Scientist: A phenylalanine stands out on a helix of this target, a MIP18 family-like domain-containing protein from Hyphomicrobiales.

The target sequence is: MEPKQLERIKACVREALRAVQDPELAVNLVDLGMIYAVEISDDGMVHVKMTTTTRGCPAAGFLTQAVQACIEEIEGVTGARVELTYEPEWKPEMAIPEVQAIFAAPSF

The starting minibinder, 87 residues long, is: GRRELDRLERELLRLLRRIQREEPGSAPINSFVIIVHAFIAAVRRRNVRRSERLARQLREASRDSRSQSVRDLLAVMARMQRELAAQ

A model of the two together, with the target as the first chain:
Amino acid sequence: MEPKQLERIKACVREALRAVQDPELAVNLVDLGMIYAVEISDDGMVHVKMTTTTRGCPAAGFLTQAVQACIEEIEGVTGARVELTYEPEWKPEMAIPEVQAIFAAPSF
Amino acid sequence: GRRELDRLERELLRLLRRIQREEPGSAPINSFVIIVHAFIAAVRRRNVRRSERLARQLREASRDSRSQSVRDLLAVMARMQRELAAQ
Repeated sequence: MEPKQLERIKACVREALRAVQDPELAVNLVDLGMIYAVEISDDGMVHVKMTTTTRGCPAAGFLTQAVQACIEEIEGVTGARVELTYEPEWKPEMAIPEVQAIFAAPSF
Repeated sequence: GRRELDRLERELLRLLRRIQREEPGSAPINSFVIIVHAFIAAVRRRNVRRSERLARQLREASRDSRSQSVRDLLAVMARMQRELAAQ
């Protein structure tokens, strides 16, 4: 696979995953820092390592299936595997600064 | 045929909109909607294998749901998948 195509697929994956929201926080998985790794093989197989905000999240099956479905729609992707991991466990500090501001409790 | 699939798709979307109104902000509604739209896309492309997998996965993830609207939606998906596979 050409390097430009790999770069494009990586960008498309991150953008597609912005459509998937954590059910407890209603914030997308990318901005929450819940996507730990995205690897793309030369044959177009995508492997995603991701987490949930809590262990044993009852929505984990829906989240991982939605992630897989979004990635599989991307041109050039031949398949997707989604690995759920808690190593490391998610922390609010993993979110982007704008989302972290939501977790802070300013008095206004 | 195609006419039956089109009718079933309209019913599926009607049920999906009902679920969204009845359970706004409930976990896992965003993911549920994404999966249903991916299923519709698979049916429109006549991708039998993908439509079967998406329907099965959503049914398994929804196993403990007590929503009648969710059960009705899953039944329509199963009918659509069977209709597609029979062609």

How does the binder meet that ring?

Colleague: Every structure and outcome here is a prediction, with no binding measurements behind it. The ring is target Phe62, surrounded by Pro28, Ser31 and Phe32 from binder helix 2 and Leu58 and Ala61 from helix 3. Binder Ile34 and Ile35 cover a neighbouring patch around target Ala66, and binder Asn30 hydrogen-bonds to the target backbone at Ala19 and Gln21. Further along, binder Arg45, Arg50 and Arg53 form salt bridges with the target's acidic pair, Glu72 and Glu73.

Scientist: Call the best design so far the reference, with each step made from it. What does S62K in helix 3 do?

Colleague: It ranks lower. Binder Ser62 only grazes target Phe62, and the longer, charged lysine finds no lasting partner. Binder Ile35 gains contact with the ring while Ile34 loses target Cys70, but these shifts don't clearly explain the decline.

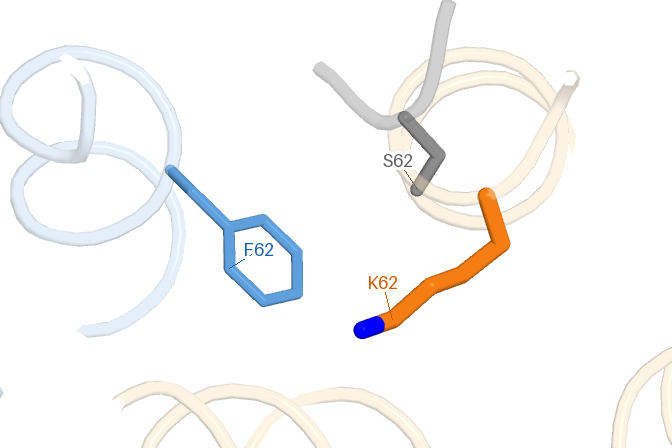
S62K near target Phe62, with the old side chain in gray, the new one in orange and the target in blue. The close-ups each come from a single predicted structure, whose polar contacts are dashed; the text goes by what most predictions agree on, which may be fewer bonds.

Scientist: And R53P, in the same helix?

Colleague: That is predicted to weaken binding greatly. Binder Arg53 forms a salt bridge with target Glu72, whereas the variant has no reliable placement on the target. Proline removes the charge and tends to disrupt helices, so either could be responsible.

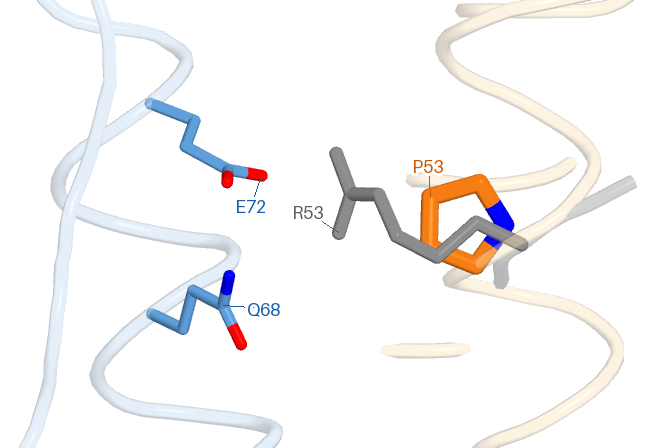
R53P overlaid on the reference pose, beside target Gln68 and Glu72.

Scientist: What about F32N in helix 2 with L58F in helix 3?

Colleague: The pair ranks far lower. Both original residues lie against target Phe62, and after the change the binding arrangement is uncertain. Asparagine offers the ring little nonpolar surface, and the new phenylalanine may crowd it, but this step cannot separate the two.

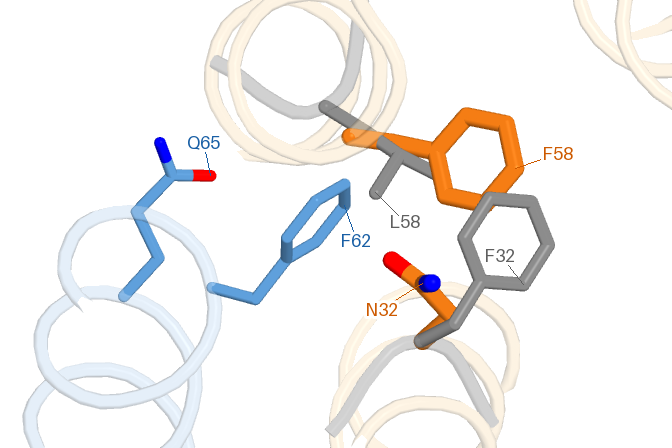
F32N and L58F overlaid on the reference pose, with target Phe62 and Gln65.

Scientist: How do Q57E and S62A, both in helix 3, fare together?

Colleague: The variant is expected to be a much weaker binder. Binder Gln57 rests against target Gln65 and shares a backbone hydrogen bond with it, while Ser62 is peripheral. The new contacts can't be trusted. An added negative charge may suit this partly acidic site poorly, though the alanine could also contribute.

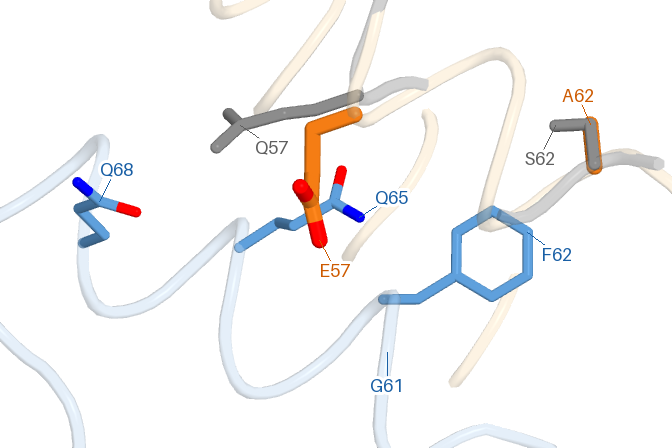
Q57E and S62A on the reference pose, with target Gly61, Phe62, Gln65 and Gln68.

Scientist: What happens with L54M in helix 3?

Colleague: It is predicted to be strongly deleterious, so the starting design remains the reference. Binder Leu54 just brushes target Ala69, yet with methionine no dependable complex emerges. The contacts don't explain so large an effect from so mild a substitution.

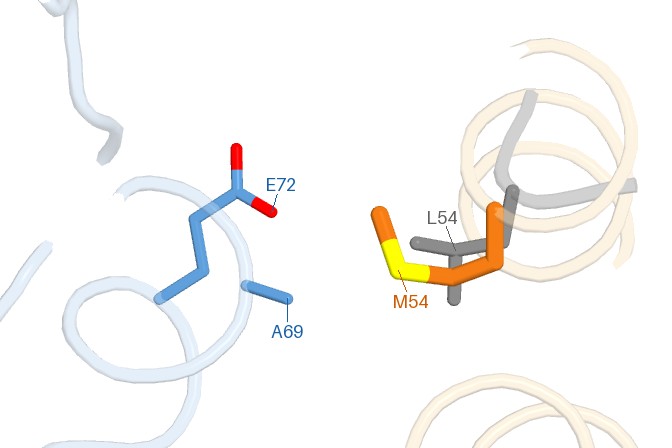
L54M overlaid on the reference pose, near target Ala69 and Glu72.

Scientist: And A27R, in the loop before helix 2, together with L54R?

Colleague: This design ranks higher and becomes the reference. Binder Arg27 keeps the alanine's contact with target Pro23 and adds a salt bridge to Glu24. Binder Arg54 lies against target Ala69 and pairs with Glu72. Long, positive side chains plausibly help by reaching acids at both ends of the site, although neither can be credited alone.

Elsewhere, binder Ile35 gains target Phe62 as Leu58 loses it, Ala41 meets target Glu73, and Ile34 leaves target Cys70. Binder Arg50 moves its hydrogen bond from the backbone of target Ala69 to that of Glu72.

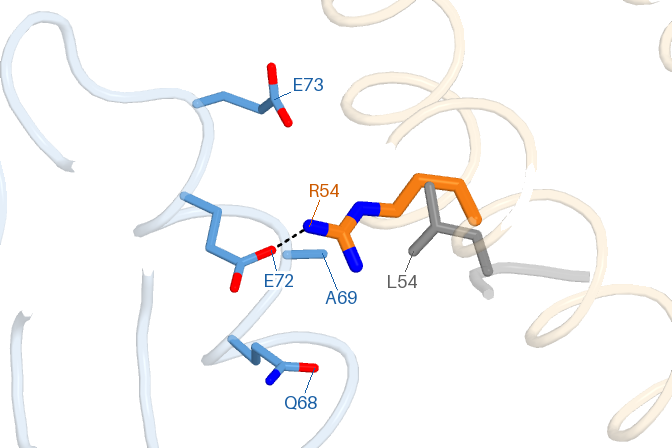
L54R with target Gln68, Ala69, Glu72 and Glu73.

Scientist: What does S31A in helix 2 do?

Colleague: It is predicted to strengthen binding and is carried forward. Serine and alanine both touch target Phe62, but alanine favors a helix and puts no hydroxyl against the ring, which may account for the gain. The salt bridge from binder Arg27 to target Glu24 disappears, suggesting that it is dispensable.

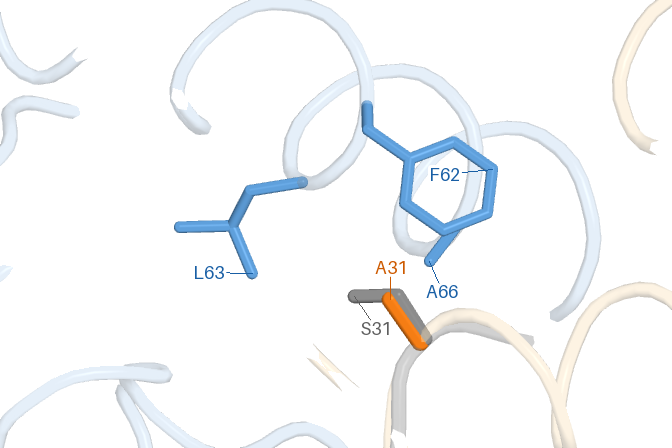
S31A beside target Phe62, Leu63 and Ala66.

Scientist: And I34V, one turn along?

Colleague: That is predicted to be neutral, and the reference keeps isoleucine. Both side chains contact target Val20 and Ala66. Valine is one carbon smaller but still branched and nonpolar, which seems sufficient for this patch.

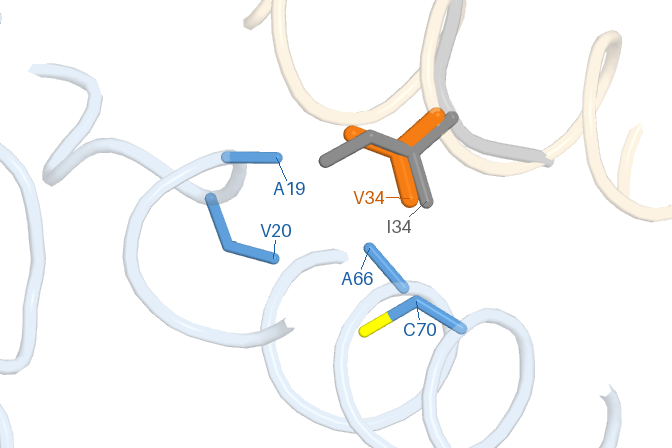
I34V among target Ala19, Val20, Ala66 and Cys70.

Scientist: How does F32L in helix 2 compare?

Colleague: It ranks far lower. Binder Phe32 sits against target Phe62, and the leucine variant has no well-defined position on the target. Since this substitution comes alone, hydrophobicity by itself appears insufficient. The ring's size or flat face probably matters, consistent with the earlier pair containing F32N.

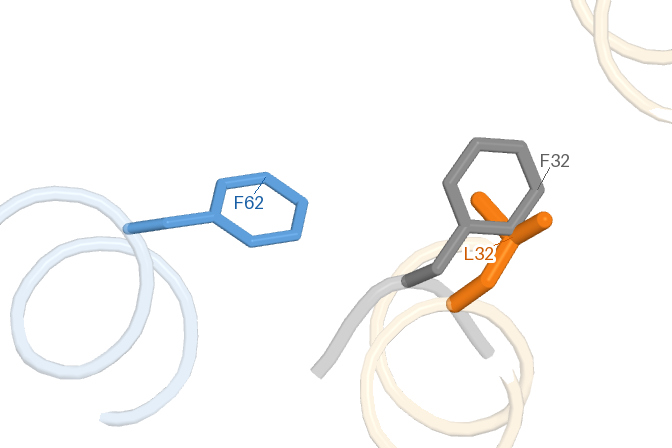
F32L overlaid on the reference pose, next to target Phe62.

Scientist: What about I35T in helix 2 with Q57Y in helix 3?

Colleague: Together they are predicted to weaken binding sharply. Binder Ile35 spans target Phe62, Gln65 and Ala66, while the smaller, polar threonine holds none of them consistently. Binder Tyr57 keeps target Gln65 and reaches Phe62, but binder Phe32 loses that ring. The tyrosine may fail to replace the lost packing, or may itself disturb it.

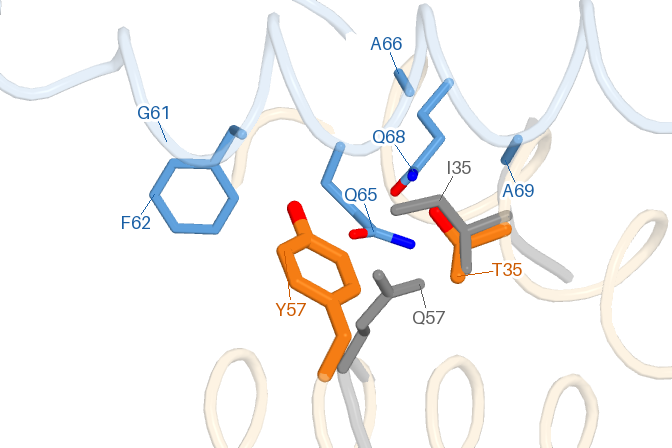
I35T and Q57Y with target residues including Phe62, Gln65 and Ala66.

Scientist: And N30Q in helix 2 with R50Q in helix 3?

Colleague: A much weaker binder is expected. Binder Asn30 hydrogen-bonds to the backbone of target Ala19 and Gln21, and binder Arg50 forms salt bridges with target Glu72 and Glu73. The variant cannot be placed with confidence. Glutamine may be too long at position 30, and it lacks the charge at 50, but their shares of the loss are unknown.

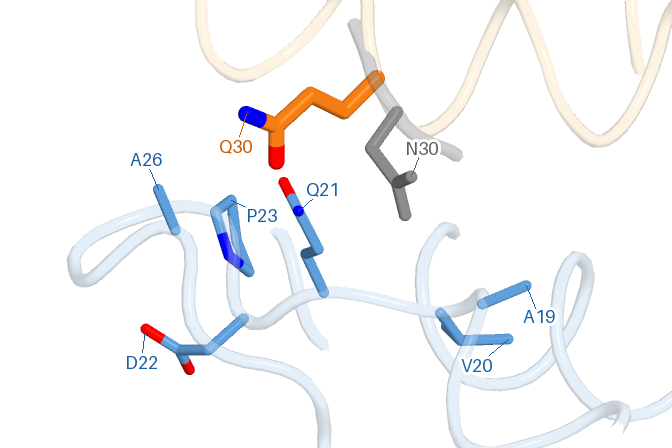
N30Q on the reference pose, with target residues including Ala19, Val20 and Gln21.

Scientist: What comes of P28N, at the start of helix 2?

Colleague: It is predicted to be beneficial and joins the reference. Proline touches target Pro23 and Phe62. Asparagine keeps only Phe62, while binder Arg27 settles against Pro23 again. The contacts don't make the cause obvious; replacing a rigid proline may let the adjoining loop sit more comfortably.

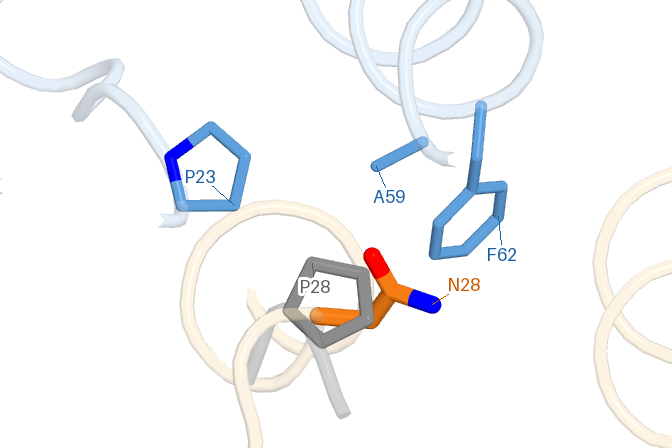
P28N with target Pro23, Ala59 and Phe62.

Scientist: How about Q57N in helix 3?

Colleague: It ranks about level, so Gln57 stays. The shorter amide still meets target Gln65. Binder Arg50 adds a hydrogen bond to the backbone of target Thr78, and binder Arg54 a salt bridge to target Glu73, so extra polar contacts need not improve a design.

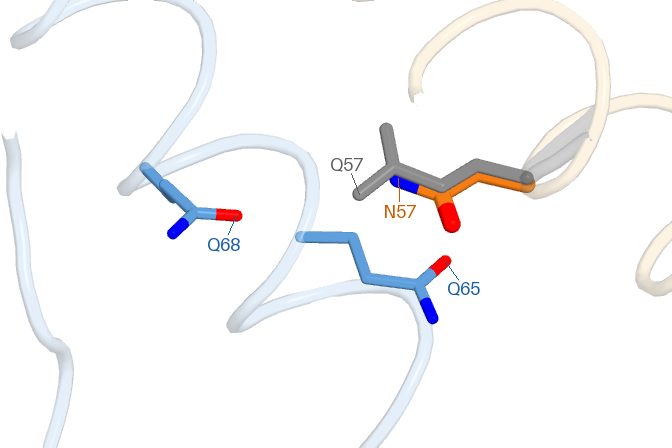
Q57N beside target Gln65 and Gln68.

Scientist: What does I34V do now that Asn28 is present?

Colleague: The prediction is again neutral, and the reference is unchanged. Valine preserves the contacts with target Val20 and Ala66, and binder Arg50 reaches the backbone of target Thr78. The tolerance for valine thus holds in both backgrounds.

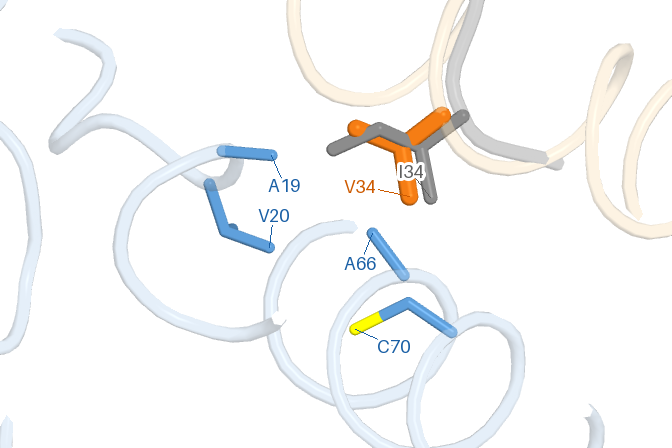
I34V with target Ala19, Val20, Ala66 and Cys70.

Scientist: And A41M, further along helix 2?

Colleague: This substitution is predicted to be deleterious. Both alanine and methionine contact target Glu73, so the added bulk brings no new partner. A long nonpolar chain may be awkward beside an acid engaged by the binder's arginines.

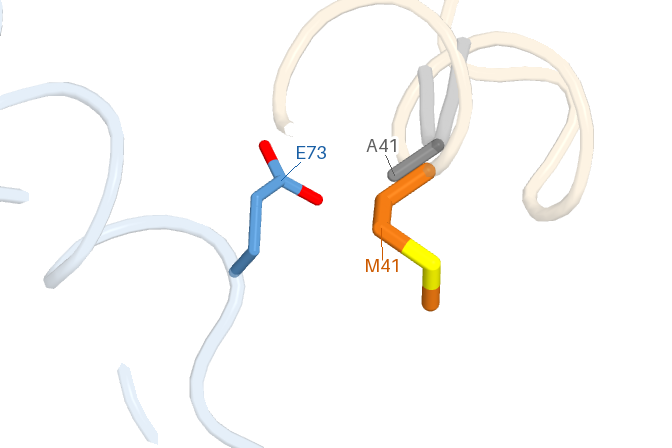
A41M next to target Glu73.

Scientist: What about its neighbour, A42S?

Colleague: Binding is predicted to stay about the same, and alanine is retained. Binder Ala42 has no persistent contact with the target, and serine only skims target Glu73. A small change at the rim probably has little to disturb.

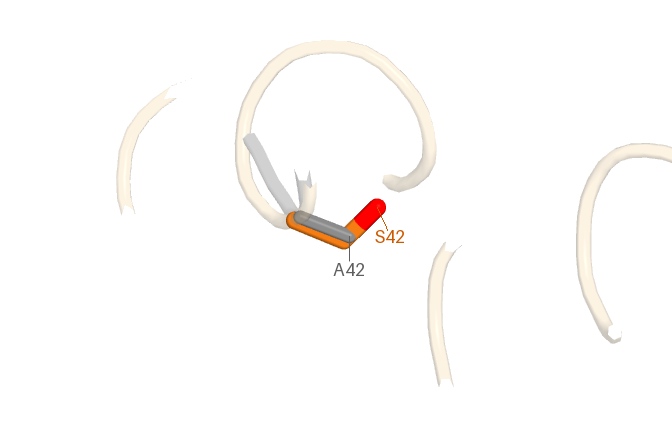
A42S, with no target residue close enough to be drawn.

Scientist: And V33A in helix 2 combined with Q57N?

Colleague: That combination ranks far lower. Binder Val33 makes no sustained target contact, Gln57 lies against target Gln65, and the variant's binding arrangement is unresolved. Because Q57N alone is predicted to be neutral on this same reference, the loss points to V33A, by itself or in combination. Valine may support the binder's own fold.

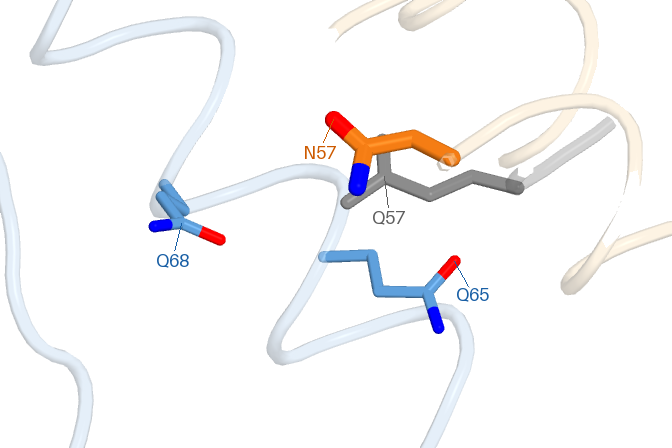
Q57N overlaid on the reference pose, with target Gln65 and Gln68.

Scientist: Which design is best overall?

Colleague: The one carrying A27R, P28N, S31A and L54R. It ranks far higher than the start, and its interface is confidently predicted.

Its sequence is: GRRELDRLERELLRLLRRIQREEPGSRNINAFVIIVHAFIAAVRRRNVRRSERRARQLREASRDSRSQSVRDLLAVMARMQRELAAQ

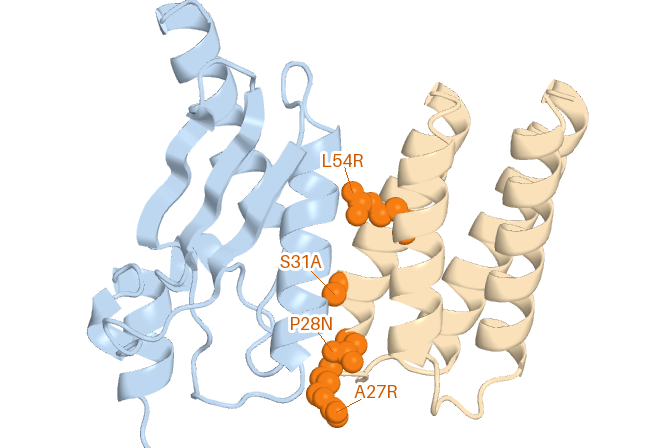
The final complex, with the target in pale blue, the binder in pale orange and the side chains that differ from the start as orange spheres.

Scientist: So what does this target want from a binder?

Colleague: The predictions favor a close, mostly nonpolar enclosure of target Phe62, with phenylalanine at binder position 32, alanine over serine at 31, and Ile35 and Ala61 alongside. At its edge, they prefer asparagine to proline at 28. Binder position 34 covers target Val20 and Ala66 with either isoleucine or valine, and position 57 meets target Gln65 with either glutamine or asparagine.

They also favor positive charge facing target Glu72 and Glu73, supplied by binder Arg45, Arg50, Arg53 and Arg54, with a small residue at 41. At the other end, the best design has Asn30 bonded to the target backbone and Arg27 against target Pro23, though no step isolates either.

The predictions argue against removing the ring at binder position 32, proline at 53, methionine at 41 or 54, and lysine at 62. Paired substitutions also suggest caution about making 35 polar, making 57 acidic, or trimming Val33, even though it lies outside the contact surface.